Designing a Minibinder Against NolR

The target is the nodulation like protein NolR from Rhizobium, a transcriptional regulator of nodulation genes. The site is a largely helical surface rich in acidic side chains.

Target sequence: MNNQSSAAPSPETNAFDNEANFLSAMGNAKRLHILHLLAEGEMSVSVLADEVGLSQSSTSQHLAILREQELVQTRRAAQTIYYSLQSAAATAMLDTLAEIFGWHPRSPVERVRAVGA

Starting binder, a 92-residue minibinder: SLSKEQKKELASEIRGLRIAIGYELRKALRAVEEEGENNAEAREALRERLAEYLEQLKELLAQLPEFRGRYERLMERVKKQEAELKAAQAAQ

Structure prediction before any mutation:
């Protein structure tokens, strides 16, 4: 019999565990890229893998991390699994990041050159 | 034709523009839903940014035609939202 409440650290007493887990799931460049793509609509693993430049197995590992924290959900159609965003908090965070770090509307040519530099 | 490095850089630029369009689409949807609280100038500026980004996306995709199919639904969503912003402004 496991007595986890008396022998192990008490994760339930850490007030920031949920926030930390949420941020850790998002805190990866490839996972952020996946989330931005899914903000446009659902996508299969093969499409996501192609877009982010990873193998399907690596992409699936990232998606599992996102799914574990309920940032994405799945829908099966025949032999294909489609992923989509599940979290309003994730959408709000993506919007905040795009506002802080994203493209500015007035200089698309300047933005393109800065990315290439 | 384009080199491997040129295609990679172009694909990266298209990705960045796609992210920007997605953000502007979410803002546009909220602006339409907040009728009477957004002024006509803000709605028109948002519509113009979406139109500008769509044109740039088309120009980049002309150089990387194998990606066109991936972005057709995005381009349709932008055109739909432009129409909704225009209709909301005309109702004022």
């Amino acid at each position: 019999m496991n007595n986890q409440s008396s022998a192990a650290p008490s994760p339930e007493t850490n007030a920031f565990d949920n926030e930390a887990n949420f941020l850790s799931a998002m805190g990866n460049a490839k996972r952020l890229h996946i989330l931005h793509l899914l903000a446009e609509g659902e996508m299969s693993v093969s499409v996501l893998a192609d877009e982010v430049g990873l193998s399907q197995s690596s992409t699936s590992q990232h998606l599992a991390i996102l799914r574990e924290q309920e940032l994405v959900q799945t829908r099966r159609a025949a032999q294909t699994i489609y992923y989509s965003l599940q979290s309003a908090a994730a959408t709000a965070m993506l919007d905040t990041l795009a506002e802080i770090f994203g493209w500015h509307p007035r200089s698309p040519v300047e933005r393109v050159r800065a990315v290439g530099a | 034709s384009l080199s491997k490095e040129q295609k990679k850089e172009l694909a990266s630029e298209i990705r960045g523009l796609r992210i920007a369009i997605g953000y502007e689409l979410r803002k546009a949807l909220r602006a339409v839903e907040e009728e009477g609280e957004n002024n006509a100038e803000a709605r028109e500026a948002l519509r113009e940014r979406l139109a500008e980004y769509l044109e740039q996306l088309k120009e980049l995709l002309a150089q990387l035609p194998e990606f066109r199919g991936r972005y057709e639904r995005l381009m349709e969503r932008v055109k739909k939202q432009e129409a909704e912003l225009k209709a909301a402004q005309a109702a004022q």

The starting binder's first helix meets target H36, L37, E40, E51, D95, A98 and W103. Its second helix reaches target W103 and P105, and its third faces target E40, D50 and E51.

Every structure and binding verdict here is a computed prediction, with nothing measured. Each candidate carries one or more swaps in the binder and is compared with the parent, the best design so far.

Candidate 1 is A20N+G22M+L60K. In the first helix, A20 rests against target W103, while G22, like L60 in the second helix, has no lasting target contact. Does this variant show enhanced predicted affinity over the parent?

Result: Yes, greatly enhanced, and it becomes the parent. N20 lies against target G102, M22 meets target E40, and K60 finds no regular partner. The binder shifts, so that R70 hydrogen bonds to the backbone of target D50 and R73 forms salt bridges with target D50 and E51, while R18 leaves target L37 and Y53 leaves target W103. Methionine may add contact surface and steady the helix better than glycine, but no swap can be credited alone.

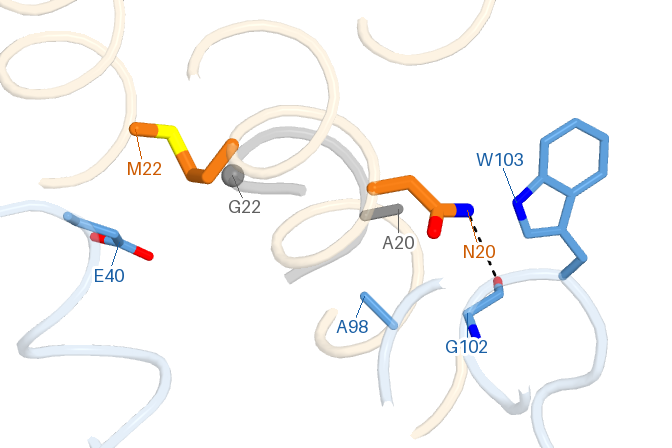
A20N and G22M near target E40, A98, G102 and W103, with old side chains gray, new ones orange and target residues blue. Only one of the repeated predictions is pictured each time, with dashes for its possible hydrogen bonds; a bond that most other predictions lack is treated as absent in the text.

Candidate 2 is R30N. In the first helix, R30 forms a salt bridge with target D95. Is this variant predicted to be a stronger or weaker binder than the parent?

Result: Much weaker, with no reliable placement on the target. Asparagine is short and neutral, so the lost charge pairing is the likely cause.

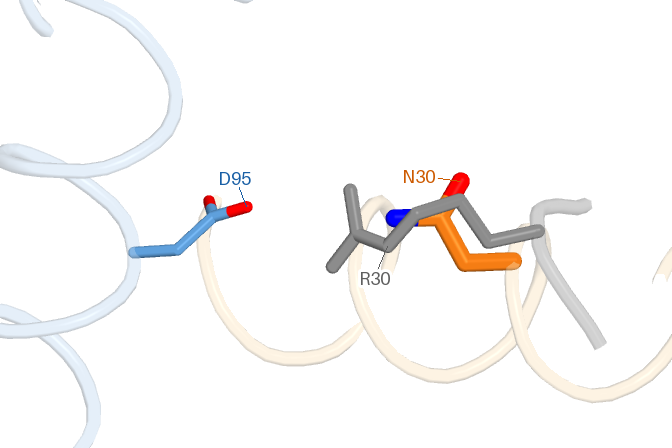
R30N near target D95, overlaid on the parent's pose.

Candidate 3 is R30N+R70K+Q81S. R30 pairs with target D95. In the third helix, R70 leans on target E51 and hydrogen bonds to the backbone of target D50 and E51, while Q81 has no consistent contact. Do these swaps improve predicted affinity?

Result: No, it drops sharply, and the binder's position is uncertain. R30N already does this alone, so little can be learned about the other swaps.

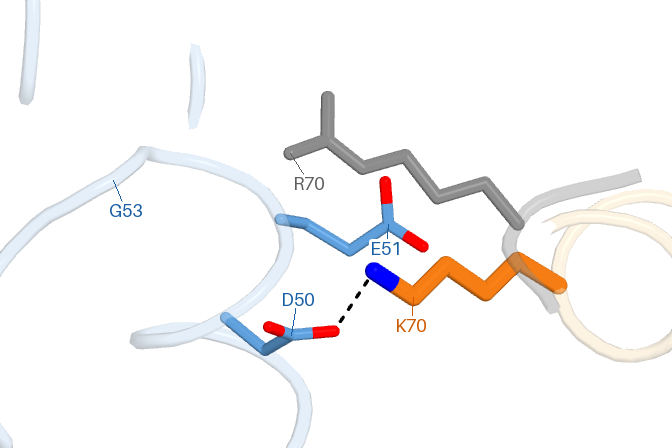
R70K beside target D50, E51 and G53.

Candidate 4 is S12K. S12 sits in the first helix without a regular target partner. Does this variant show enhanced predicted affinity over the parent?

Result: No, greatly diminished, and no convincing complex forms. The parent's contacts do not explain this loss.

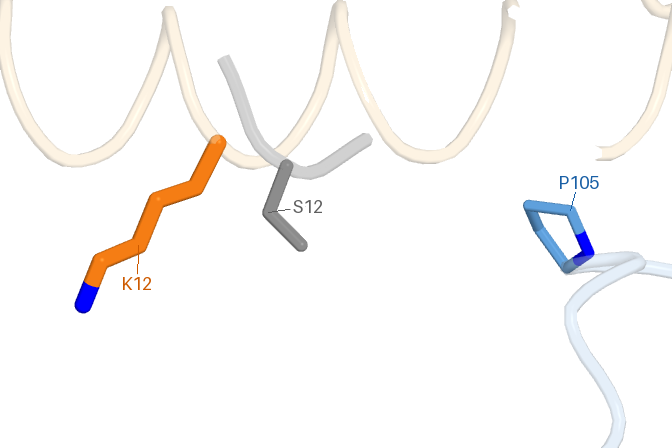
S12K with target P105.

Candidate 5 is I19L. In the first helix, I19 nestles against target H36. Is this variant expected to bind more strongly or more weakly than the parent?

Result: Far more weakly, without a clear binding mode. Leucine matches isoleucine in size but branches farther from the backbone, which suggests that the fit against the histidine depends on shape.

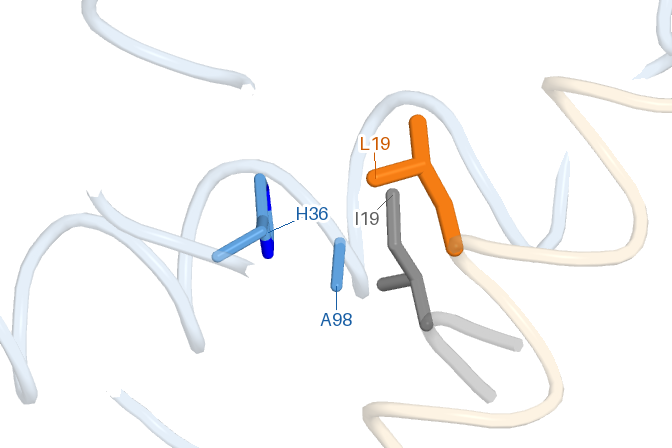
I19L beside target H36 and A98.

Candidate 6 is I19V+R30A+R70Q. I19 touches target H36, R30 pairs with target D95, and R70 holds the backbone of target D50 and E51. Does this combination improve computed affinity?

Result: No, it falls steeply, and the binder cannot be placed reliably. Trimming a nonpolar contact and removing positive charges opposite acidic residues could each contribute.

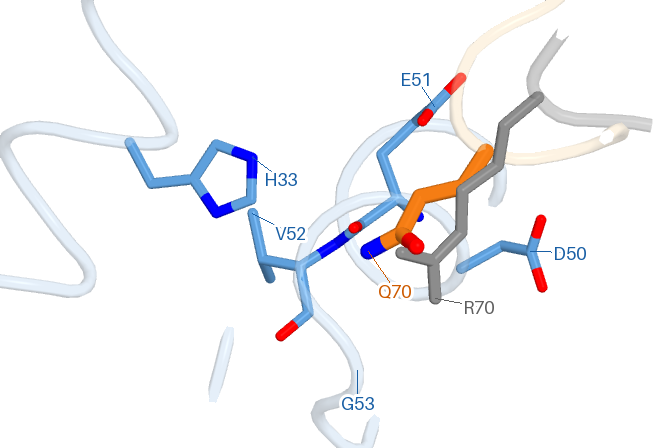
R70Q near target D50, E51, V52 and G53, overlaid on the parent's pose.

Candidate 7 is R73Y. In the third helix, R73 lies across target V47 and forms salt bridges with target D50 and E51. Does this variant show enhanced modelled affinity over the parent?

Result: No, much diminished, with its orientation unresolved. Tyrosine offers a ring for packing, but that probably cannot make up for the missing charge.

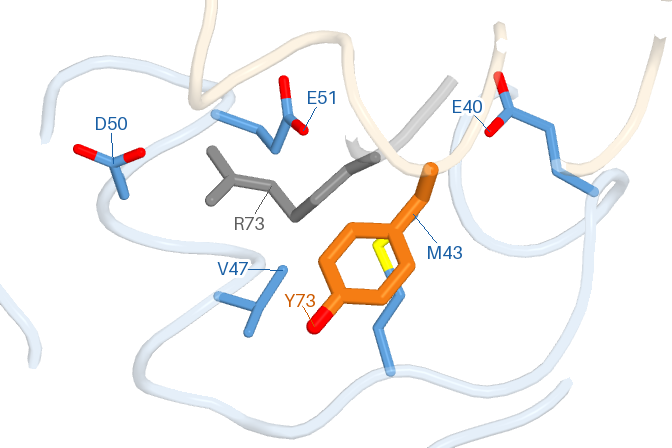
R73Y near target M43, V47, D50 and E51, overlaid on the parent's pose.

Candidate 8 is E9Q. Early in the first helix, E9 only grazes target R106. Is this variant a stronger or weaker predicted binder than the parent?

Result: Much weaker, and no dependable arrangement emerges. Attraction to the target arginine may be lost, though such a faint contact hardly explains so large an effect.

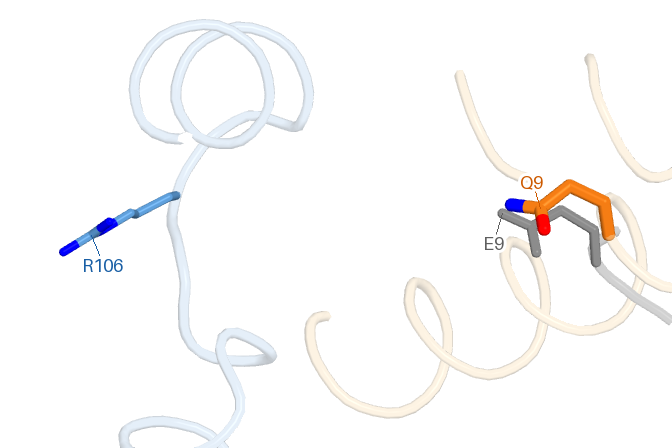
E9Q with target R106.

Candidate 9 is R73L, replacing the arginine that touches target V47 and pairs with target D50 and E51. Does this swap improve predicted affinity?

Result: No, it drops heavily, leaving the binding geometry in doubt. Aliphatic and aromatic replacements both fare poorly, pointing to the salt bridges as this position's likely contribution.

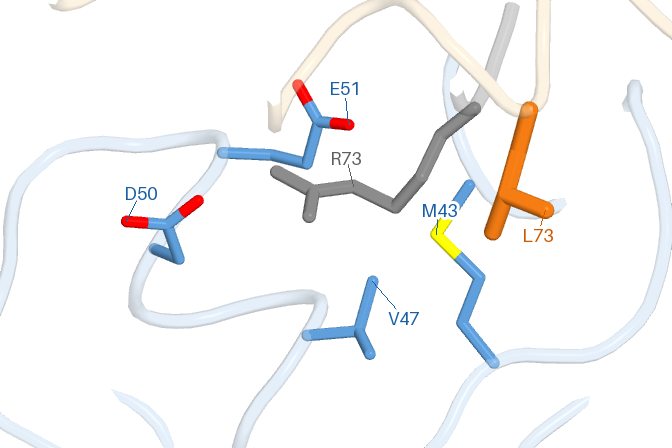
R73L near target M43, V47, D50 and E51, overlaid on the parent's pose.

Candidate 10 is R70K alone. R70 rests on target E51 and hydrogen bonds to the backbone of target D50 and E51. Does this variant show enhanced computed affinity over the parent?

Result: No, greatly diminished, with no trustworthy placement. Lysine keeps the charge, so the position seems to need arginine's reach or its flat guanidinium group, a versatile hydrogen bond donor.

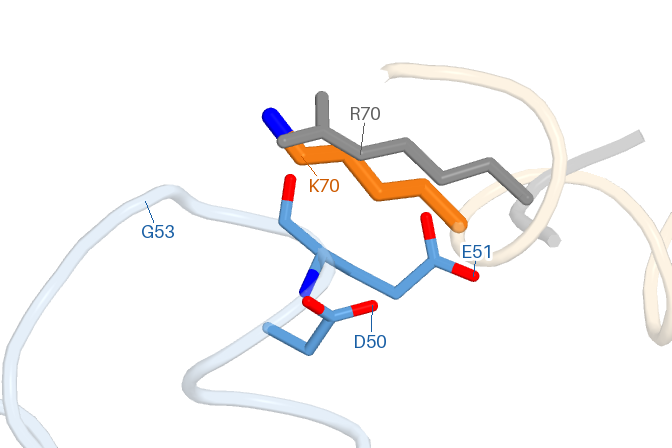
R70K near target D50, E51 and G53, overlaid on the parent's pose.

Candidate 11 is E9K+N20V+Y23A, all in the first helix. E9 brushes target R106 and N20 meets target G102. Y23 covers target D95 and A98 and hydrogen bonds to target E99. Is this variant predicted to be stronger or weaker than the parent?

Result: Far weaker, and the complex is poorly defined. Losing the aromatic ring may leave a gap, but the swaps cannot be separated, and replacing E9 has already proved costly by itself.

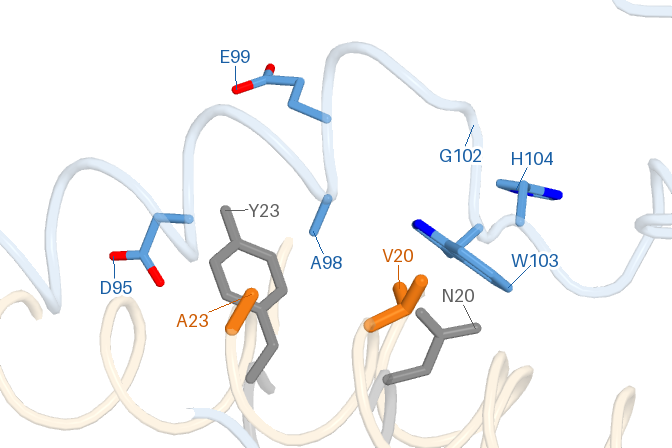
N20V and Y23A near target D95, A98, E99, G102 and W103.

Candidate 12 is E9Q+R18K+R26Q, again in the first helix. E9 skims target R106, R18 lies against target E40 and forms salt bridges with it and target E51, and R26 pairs with target D95. Do these swaps improve expected affinity?

Result: No, it falls a long way, and the binder has no clear seat. E9Q could account for this alone, so any cost of the arginine swaps stays hidden.

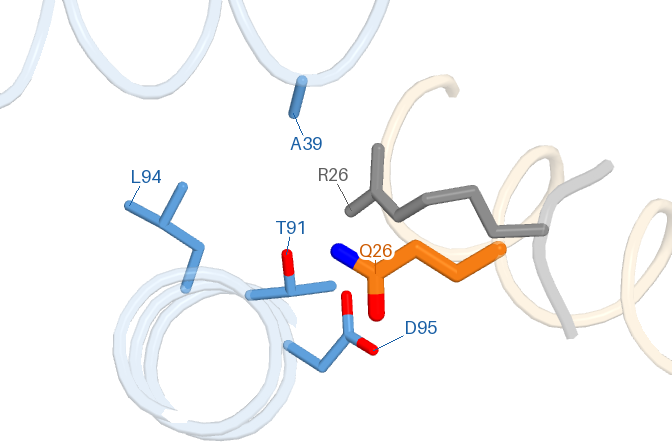
R26Q near target A39, T91, L94 and D95, overlaid on the parent's pose.

Candidate 13 is Y23R+R26E+R77F. Y23 contacts target D95, A98 and E99, and R26 pairs with target D95. In the third helix, R77 hydrogen bonds to the backbone of target E40, G41 and E42 and presses against target E40, G41 and M43. Does this variant show enhanced predicted affinity over the parent?

Result: No, severely diminished, with no credible docking. Glutamate may repel target D95, and a phenylalanine side chain cannot donate hydrogen bonds, but any of the swaps could be responsible.

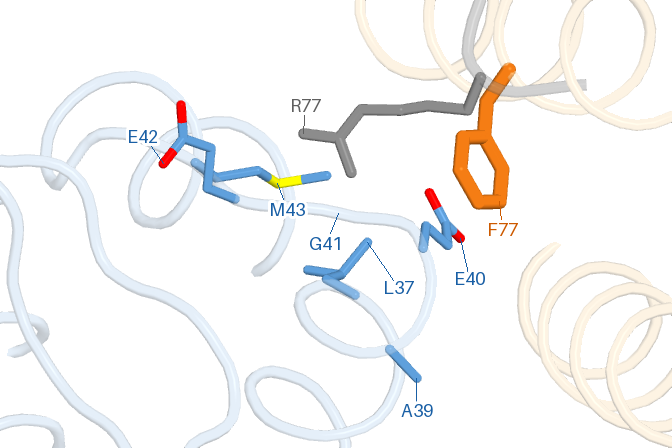
R77F near target E40, G41, E42 and M43, overlaid on the parent's pose.

Candidate 14 is Y23F+E35N+R68K. Y23 sits on target D95 and A98 and hydrogen bonds to target E99. Binder E35 in the first helix and R68 in the third have no lasting target contacts. Is this variant a stronger or weaker predicted binder than the parent?

Result: Stronger, and it becomes the parent. F23 stays against target D95 and A98 without the hydrogen bond, while N35 and K68 remain unengaged. R77 also gives up its bond to the backbone of target E40. The ring at position 23 appears sufficient without its hydroxyl, though the contacts do not reveal which swap brings the gain.

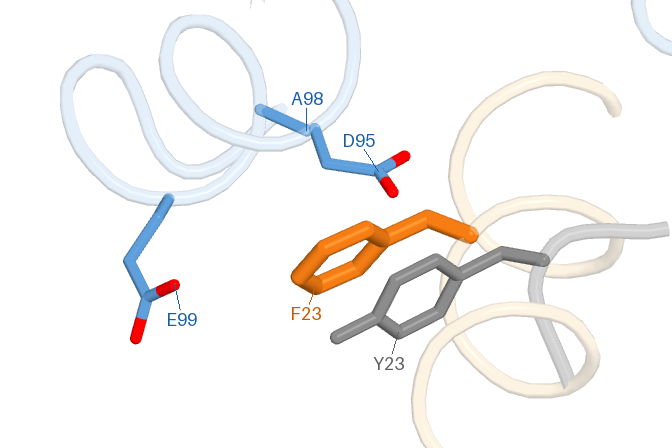
Y23F beside target D95, A98 and E99.

Candidate 15 is N20P+R70A+V78A. In the current parent, N20 touches target W103 and hydrogen bonds to its backbone. R70 forms salt bridges with target D50 and E51, bonding to the former's backbone and leaning on the latter. V78, in the third helix, has no regular partner. Do these swaps improve modelled affinity?

Result: No, it drops greatly, and the placement is unreliable. Proline probably distorts the first helix, and alanine removes an arginine that even lysine could not replace in the previous parent. Either might suffice.

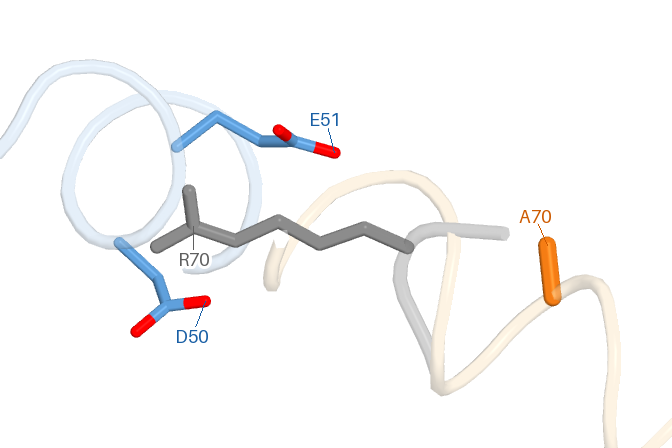
R70A near target D50 and E51, overlaid on the parent's pose.

Candidate 16 is L74F. In the third helix, L74 makes only glancing contact with target E40. Does this variant show enhanced predicted affinity over the parent?

Result: Yes, greatly enhanced, and it becomes the parent. F74 now rests against target E40. The larger ring probably fills spare room along the glutamate's nonpolar stem, a reminder that charged residues also offer packing surface.

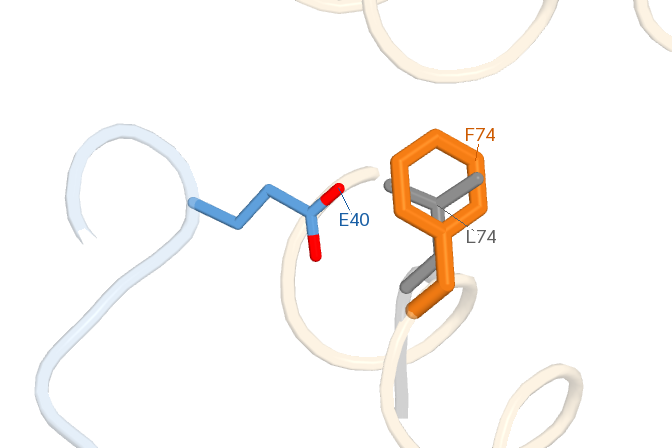
L74F beside target E40.

Candidate 17 is R18N+E52V+R77N. R18 forms salt bridges with target E40 and E51, and binder E52, in the second helix, has no consistent contact. R77 lies against target E40 and G41 and hydrogen bonds to the backbone of target G41 and E42. Is this variant expected to be a stronger or weaker binder than the parent?

Result: Much weaker. N18 touches target E40 without the salt bridges. N77 still meets target E40 and G41, but its backbone bonding moves to target E40. The binder shifts, and R70 loses its bond to the backbone of target D50. The short, neutral asparagines likely lack the necessary charge and reach, though their separate effects are unknown.

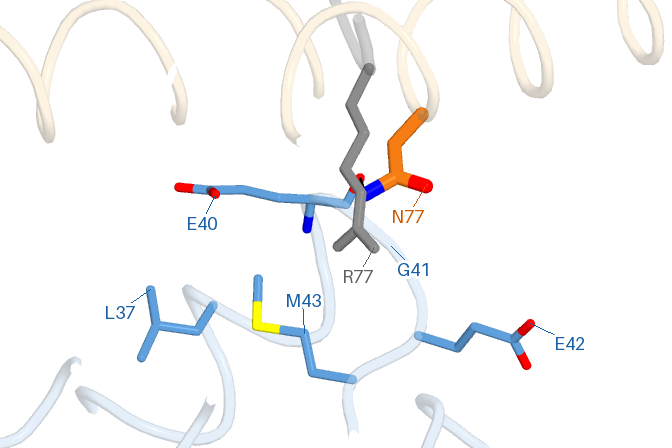
R77N near target E40, G41, E42 and M43.

Candidate 18 is R15F+F67L+E76A. In the first helix, R15 leans on target H33, while F67 and E76 in the third have no lasting target contact. Do these swaps improve predicted affinity?

Result: No, it holds about steady, and the parent is kept. F15 spreads over target H33, H36 and L37, while L67 and A76 remain unengaged. The broader contact may add little, or the other swaps may offset it.

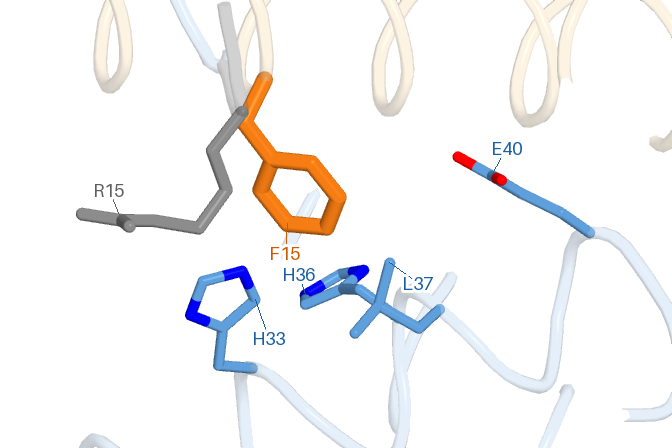
R15F near target H33, H36, L37 and E40.

The best design overall is candidate 16, which carries A20N+G22M+Y23F+E35N+L60K+R68K+L74F and is predicted to bind far better than the starting binder.

Final sequence: SLSKEQKKELASEIRGLRINIMFELRKALRAVEENGENNAEAREALRERLAEYLEQLKEKLAQLPEFKGRYERFMERVKKQEAELKAAQAAQ

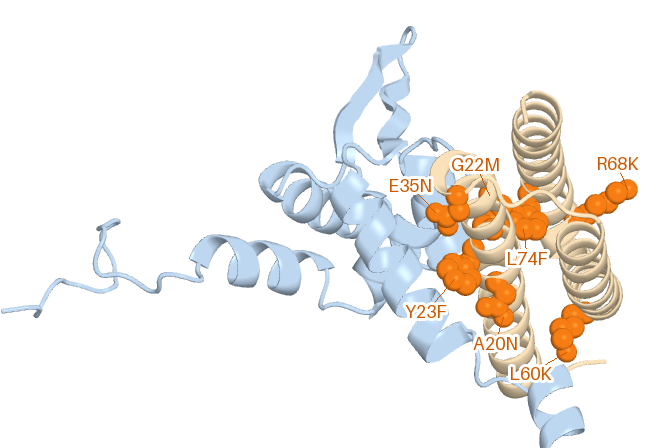
The final complex, with the target pale blue, the binder pale orange and side chains that differ from the start as orange spheres.

Against NolR, the predictions favor a binder whose first and third helices present arginines to the acidic surface. R18 pairs with target E40 and E51, R26 and R30 with target D95, R70 with target D50 and E51, and R73 with target E51, while R77 holds the backbone of the target loop at G41 and E42. Single swaps support keeping R30, R70 and R73, whereas the evidence for the others comes from combinations.

The predictions also favor well-fitted nonpolar side chains among those charges: isoleucine at 19 against target H36 and phenylalanine at 74 against target E40. Methionine at 22, also on target E40, and phenylalanine at 23, over target D95, A98 and E99, belong to favored combinations. The changes to avoid are neutralizing the salt-bridging arginines, the seemingly mild I19L and R70K, and probably proline within the first helix. E9 and S12 are also best kept, since the swaps tried there sharply lower predicted affinity even though those residues have little contact with the target.